# Antibody Fv changes against citrate lyase acyl carrier protein

Target, a bacterial citrate lyase acyl carrier protein: MEILNNAIAGTLESSDAQVQVFPQKGELNIHVESSVMNQYGRQIKLTAENTLKQLGVTEGKLIIIDKGALECTLKARIECAVFRSCGQSETNIPWEVL

Starting Fv: VH: QVQLQETGGGLVQPGASMKLSCKASGFSISEYDIYWVRQRPGQGLEWVAWIFYGGDGTDYNDKVKGRATITRDTSSNTAYLQMSSLTSEDTAVYYCARLLVTNDYWGQGTTVTVSS VL: DIVLTQTPLTLPVSPGQRATISCRASQSSDGYYSGFVQWYQQKPGQPPKLLVYWTERLGSGVPARFSGSGSGTDFTLTIHPVEPEDFATYFCQQEDDTPLTFGGGTKLEIK

Structure prediction before any mutation:
Amino acid sequence: MEILNNAIAGTLESSDAQVQVFPQKGELNIHVESSVMNQYGRQIKLTAENTLKQLGVTEGKLIIIDKGALECTLKARIECAVFRSCGQSETNIPWEVL
Amino acid sequence: QVQLQETGGGLVQPGASMKLSCKASGFSISEYDIYWVRQRPGQGLEWVAWIFYGGDGTDYNDKVKGRATITRDTSSNTAYLQMSSLTSEDTAVYYCARLLVTNDYWGQGTTVTVSS
Amino acid sequence: DIVLTQTPLTLPVSPGQRATISCRASQSSDGYYSGFVQWYQQKPGQPPKLLVYWTERLGSGVPARFSGSGSGTDFTLTIHPVEPEDFATYFCQQEDDTPLTFGGGTKLEIK
Repeated sequence: MEILNNAIAGTLESSDAQVQVFPQKGELNIHVESSVMNQYGRQIKLTAENTLKQLGVTEGKLIIIDKGALECTLKARIECAVFRSCGQSETNIPWEVL
Repeated sequence: QVQLQETGGGLVQPGASMKLSCKASGFSISEYDIYWVRQRPGQGLEWVAWIFYGGDGTDYNDKVKGRATITRDTSSNTAYLQMSSLTSEDTAVYYCARLLVTNDYWGQGTTVTVSS
Repeated sequence: DIVLTQTPLTLPVSPGQRATISCRASQSSDGYYSGFVQWYQQKPGQPPKLLVYWTERLGSGVPARFSGSGSGTDFTLTIHPVEPEDFATYFCQQEDDTPLTFGGGTKLEIK
């Protein structure tokens, strides 16, 4: 899948994460903001990378604002933001990937 | 255009301290994580330290934890590695790097030799 | 820590031949390893350079004679045909679990 448009998923509420995605050529850059960066920052980034690999996303910028999300919640927010960012996501959502 | 340049290597005595610098150009260190990776003579690569793009997240290899500090100065676009209580096992070429999963940029390295 | 064990330590080949380099990952301390490695090339006096990420994807500008494969804990870098500029040391690397670790390296030498 490719990030073709700006998109957002999730909220800034407790136990959630907000994920913003932006088109960016030539690299895949993941920014993480969390009140517990030293404890969980690398794990949050790793979860995001593994999710993007499963979606086949190799280019773009993500901004993740974590408010204590579970790993499964974070994965779902990334998937949703990526699907919303695709030019064909409204008609061609691959349910087997979800 | 993206470049990283390490300085501050040289000969140091066992038990001394060092401070290495990594000057970045062609990008802002406020936008990318910075890594320090070292290579002992004739050996493989070993991660040393890492700093998040935001500046408040750091992590260290257990071999240097407690005696290493990674910092940065965004106004000079420079990252630093400070280490104390050096031993001969710290003798290596020290690289700074901008590592994304999909691409990488490395400095040319600076050599630290710990010898009495 | 995830330990990456590379074999062989030294691989003599002639230009035009196939080179195959292996990397085996240990189990992580929490009992899980997600199964991705990167491959780096390093020439004498130079920093490392990314060749392969996510086990099998080529880095930007990397020639198609390089390929990565693997699953689970077993990974392979293949170079075919070997060109004169490919004589270097190759490292596998993982960041699926903390800390980030590298393999011990495989030196590709002219036969």

The site spanned a target strand from E27 to E33, a helical face carrying R42, K45, E49 and K53, and nearby loop residues such as T58. Binder residues are marked HC (heavy chain) or LC (light chain) and numbered sequentially along each chain; unmarked residues belong to the target. Every structure and binding outcome here was computed, not measured. Each candidate was built on the reference, the best design so far, and compared with it.

## 1. HC 32 and LC 100

Our calculations indicated that Y to L at HC position 32, with L to D at LC position 100, disfavored complex formation. In CDR-H1, tyrosine had hydrogen-bonded to E27 and rested against E27 and N29, whereas leucine only grazed N29. The new CDR-L3 aspartate formed a salt bridge with R42, apparently too little to compensate.

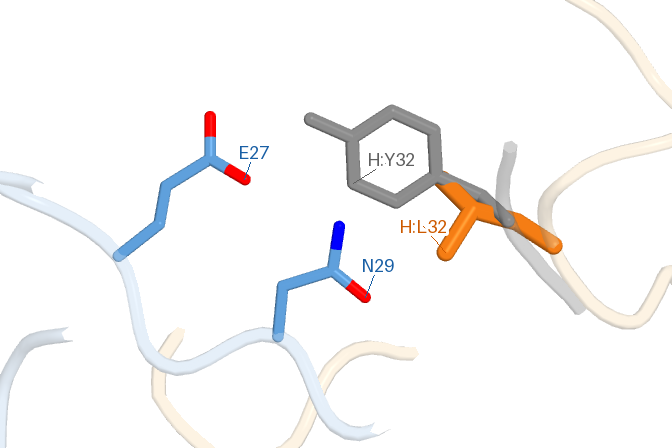
HC Y to L at position 32 beside E27 and N29, with the old side chain gray, the new one orange and target residues blue. Throughout, dashed lines are the polar contacts of just the one model drawn; the text goes by what most predictions agree on, which may be fewer bonds.

## 2. HC 33

In the model, D to L at HC position 33 made the binder far less sticky. This CDR-H1 aspartate had paired with K45, and without it no reliable complex emerged. Leucine offers neither charge nor side-chain hydrogen bonds, which may suit this polar spot poorly.

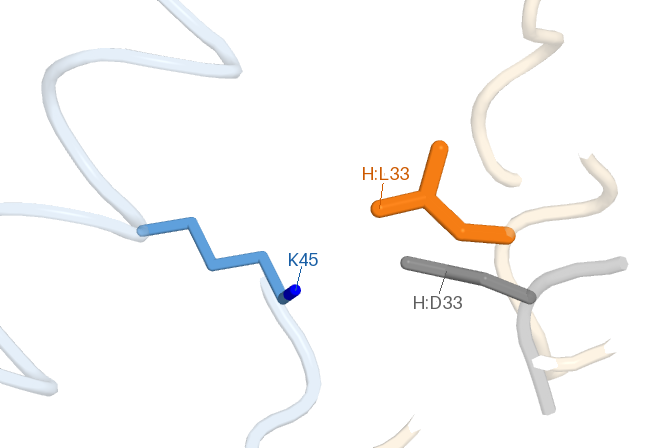
HC D to L at position 33, with target K45.

## 3. HC 98 and LC 36

With R to Y at HC position 98 and F to Q at LC position 36, the binder was predicted to be far inferior and could not be placed with confidence. The CDR-H3 arginine had formed a salt bridge with E27, and the CDR-L1 ring had covered N50 and K53. Losing the charge, the ring or both could have been responsible.

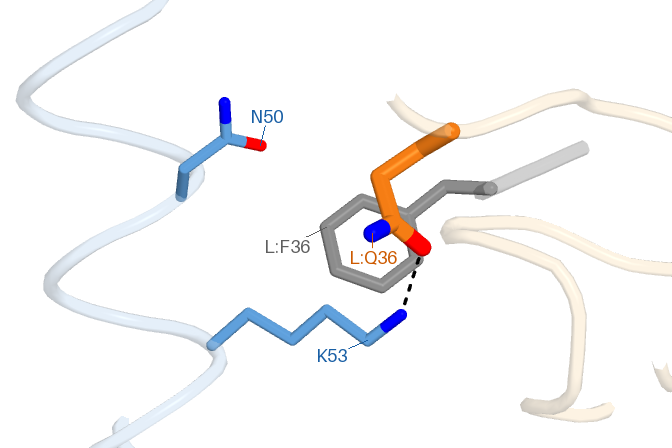
LC F to Q at position 36, with target N50 and K53.

## 4. HC 100 and LC 53

The binder bearing L to K at HC position 100 and Y to N at LC position 53 was expected to stick far worse than the reference. The CDR-H3 leucine had lain against E27, while the framework tyrosine only brushed T58. Lysine might seem a natural partner for E27, but no dependable pose remained to show which change did the damage.

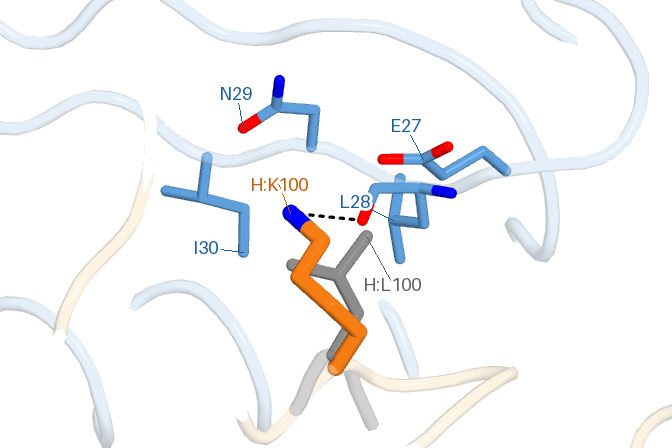
HC L to K at position 100, with target E27 through I30.

## 5. HC 52, 100 and 101

Our calculations indicated that three HC changes, F to Y at position 52, L to I at position 100 and V to T at position 101, strongly disfavored binding. The original side chains had met M37, G41 and R42 (HC 52), E27 (HC 100) and E49 (HC 101). Two added hydroxyls and a shifted branch look conservative, yet the pose became uncertain, for reasons the contacts did not reveal.

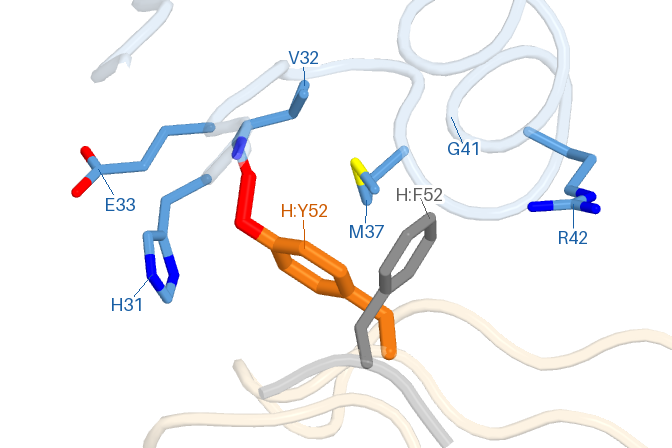
HC F to Y at position 52, with target H31 to E33, M37, G41 and R42.

## 6. HC 31, 32 and 100

In the model, HC changes E to Y at position 31, Y to L at position 32 and L to V at position 100 left the binder about as sticky as the reference, which stayed. The first two gave up bonds to K61, N29, H31 and E27, while valine touched E27 and N29.

The pose shifted: HC D33 traded its K45 salt bridge for a hydrogen bond to H31, and HC V101 bonded backbone to backbone with L28. These new strand contacts may have offset the losses.

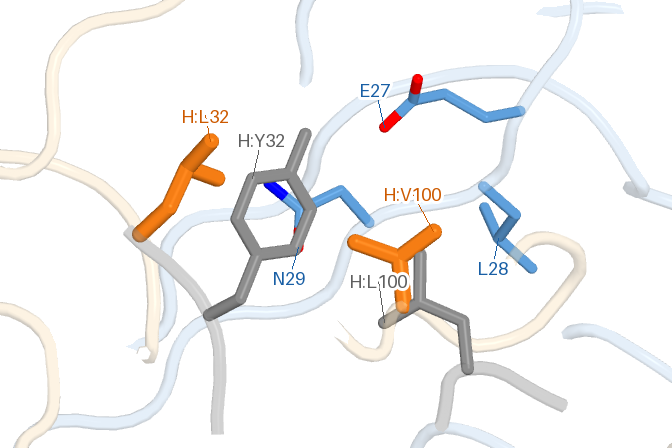
HC L to V at position 100 and Y to L at position 32, with target E27, L28 and N29.

## 7. LC 57

With R to Y at LC position 57, the binder was predicted to be superior, and it became the reference. In CDR-L2, arginine had contacted T58; tyrosine lay against both T58 and K53, and neighboring LC E56 gained a salt bridge to K53. A ring can rest along a lysine's hydrocarbon stem while leaving its charged tip to an acid, which plausibly explained the gain.

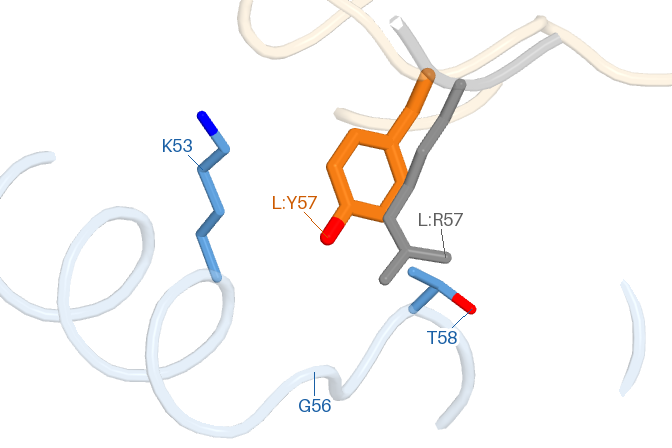
LC R to Y at position 57, with target K53, G56 and T58.

## 8. HC 53 and LC 95

The binder bearing Y to D at HC position 53 and E to D at LC position 95 was expected to stick about as well as the reference, and was not kept. The CDR-H2 aspartate hydrogen-bonded to H31 but lost tyrosine's hold on V32. The shorter CDR-L3 acid dropped a backbone bond to R42 and still sat near the like-charged E49. LC E56 and LC Y57 let go of K53, perhaps balanced by new CDR-H2 contacts with M37, G41 and K45.

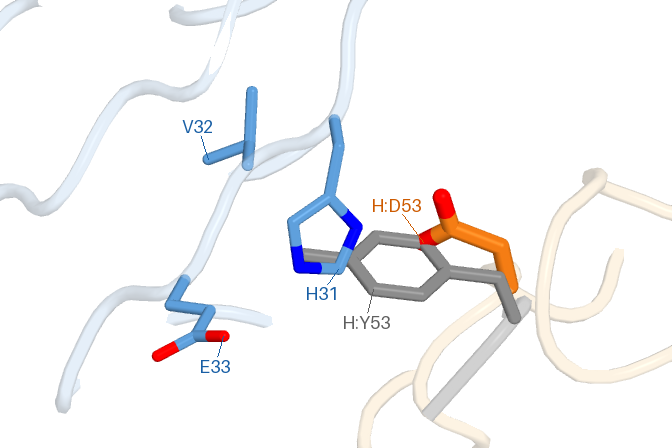
HC Y to D at position 53, with target H31, V32 and E33.

## 9. HC 103 and LC 56

Our calculations indicated that N to S at HC position 103, with E to D at LC position 56, favored complex formation, and both were carried forward. Serine gave up a CDR-H3 hydrogen bond to the G26 backbone, while aspartate kept the K53 salt bridge. HC Y32 gained a bond to Q24, and HC T102 replaced HC V101 against L28. Shorter side chains may have let the loops settle, though neither change was tested alone.

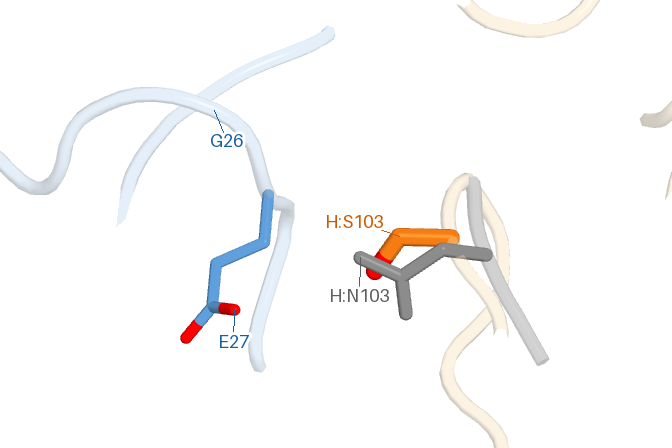
HC N to S at position 103, with target G26 and E27.

## 10. HC 32 and LC 36

In the model, Y to S at HC position 32 and F to S at LC position 36 made the binder far less sticky. The rings had covered E27 and N29 on the strand and E49, N50 and K53 on the helix. Neither serine kept a stable contact, probably for lack of reach, and LC D56 lost K53. The return of the HC D33 salt bridge to K45 did not rescue the candidate.

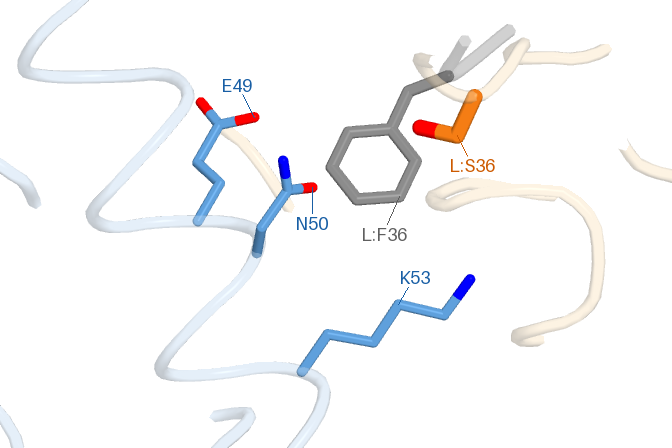
LC F to S at position 36, with target E49, N50 and K53.

## 11. HC 31, 52 and 54

With HC changes E to D at position 31, F to L at position 52 and G to N at position 54, the binder was predicted to be superior and became the reference. The backbone of HC 31 now bonded to N29 as well as H31. In CDR-H2, leucine only skimmed M37, much as phenylalanine had by then, and asparagine made no lasting contact. A closer fit to the strand may have helped, but no single change could be credited.

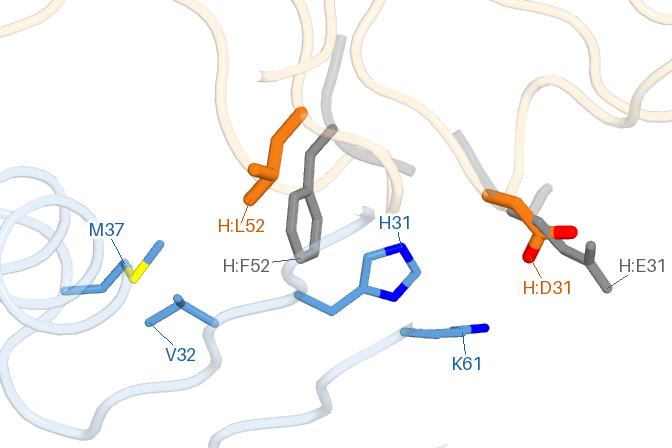
HC E to D at position 31 and F to L at position 52, with target H31, V32, M37 and K61.

## 12. LC 57

The binder bearing Y to F at LC position 57 was expected to stick about as well as the reference, which stayed. Phenylalanine covered K53 and T58 as tyrosine had, suggesting that the hydroxyl contributed little.

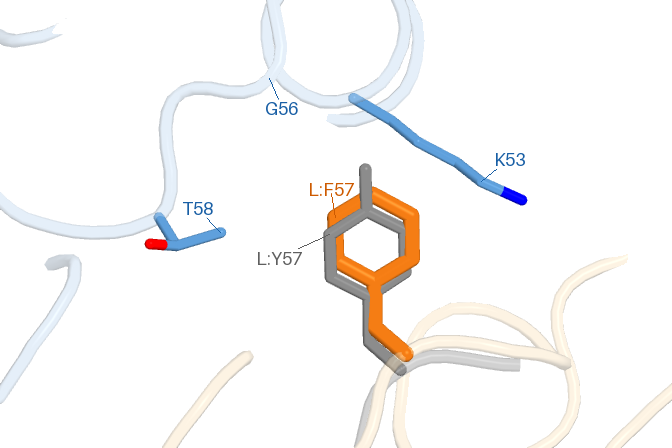
LC Y to F at position 57, with target K53, G56 and T58.

## 13. HC 31

Our calculations indicated that D to G at HC position 31 was about neutral toward binding, and it was not kept. Glycine preserved the bonds to N29 and H31. These ran through the binder's backbone, so the side chain appeared dispensable.

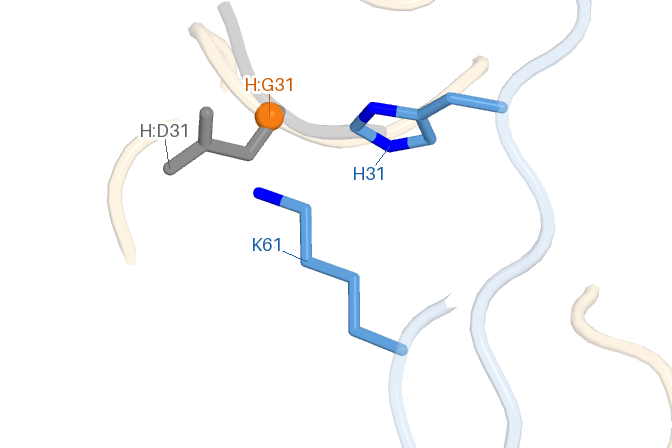
HC D to G at position 31, with target H31 and K61.

## 14. LC 53, 57 and 96

In the model, LC changes Y to F at position 53, Y to K at position 57 and D to T at position 96 left the binder roughly as sticky, and the reference stood. Lysine kept contact with K53, while the framework phenylalanine took over T58. The CDR-L3 threonine settled against L46, and LC E95 no longer crowded E49. These gains may have covered the loss of the ring, and they showed that a positive charge at LC 57 could be tolerated in this combination.

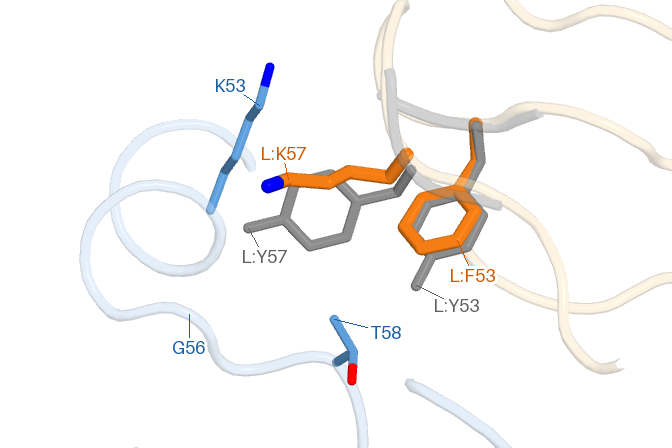
LC Y to K at position 57 and Y to F at position 53, with target K53, G56 and T58.

## 15. HC 53

With Y to D at HC position 53 alone, the binder was predicted to be inferior. Tyrosine had leaned on H31. Aspartate added a hydrogen bond there, but HC D31 lost its backbone bond to that same residue, possibly a poor trade. The change had been tolerated in candidate 8, with an accompanying change and an earlier reference, so its cost seemed to depend on context.

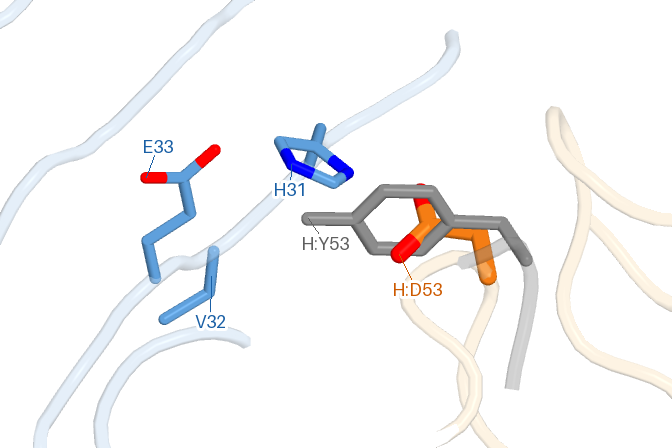
HC Y to D at position 53, with target H31, V32 and E33.

## 16. HC 32, HC 102 and LC 54

The binder bearing Y to R at HC position 32, T to I at HC position 102 and W to R at LC position 54 was expected to stick far worse, and it adopted a different pose. HC R32 formed a salt bridge with E27, but HC I102 left L28 for E49 and K53. The CDR-L2 tryptophan had spanned L28, E49, L52 and K53; arginine instead met Q43, L46, T47 and E71. The new polar contacts apparently could not replace the original fit.

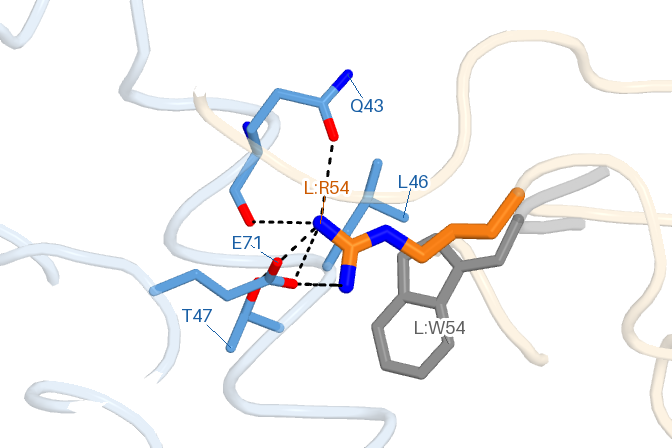
LC W to R at position 54, with the old binder laid onto the new pose and target Q43, L46, T47 and E71.

## The final design and what the target wants

Candidate 11 was the best overall, with a confidently modelled interface and far better predicted binding than the start. It carried HC D31, L52, N54 and S103, and LC D56 and Y57.

Final Fv: VH: QVQLQETGGGLVQPGASMKLSCKASGFSISDYDIYWVRQRPGQGLEWVAWILYNGDGTDYNDKVKGRATITRDTSSNTAYLQMSSLTSEDTAVYYCARLLVTSDYWGQGTTVTVSS VL: DIVLTQTPLTLPVSPGQRATISCRASQSSDGYYSGFVQWYQQKPGQPPKLLVYWTDYLGSGVPARFSGSGSGTDFTLTIHPVEPEDFATYFCQQEDDTPLTFGGGTKLEIK

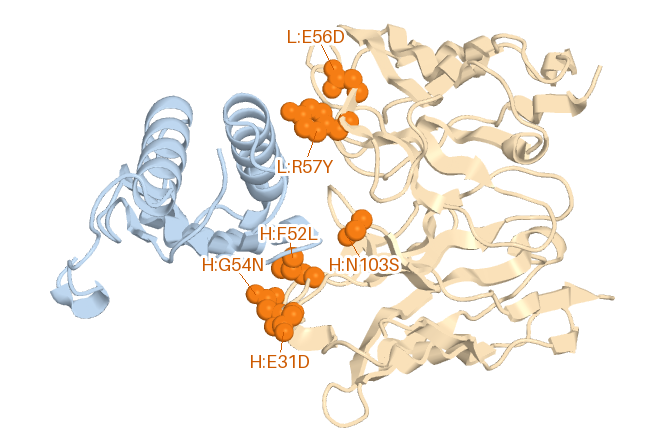
The final complex, with the target pale blue, the binder pale orange and side chains that differ from the start as orange spheres.

Along the strand, the predictions favored backbone bonds from HC 31 to N29 and H31, with little demand on that side chain, and a tyrosine at HC 53 against H31. The best design also surrounded E27 with HC Y32, R98 and L100, and bonded HC T102 to the L28 backbone.

On the helix, they favored aromatic cover and an acid for K53: a ring at LC 57, tyrosine or phenylalanine alike, beside LC D56, with LC F36 and W54 spanning E49 to K53. Support for HC 32, 98, 100 and 102 and LC 36 and 54 came from their contacts and from combined changes only.

The predictions argued against leucine at HC 33, although the aspartate's K45 salt bridge was absent from the final interface. They also discouraged shrinking HC Y32 and LC F36 together, and giving up close-fitting rings for new salt bridges. LC E95 remained near the like-charged E49, and the benefit of relieving that was never isolated.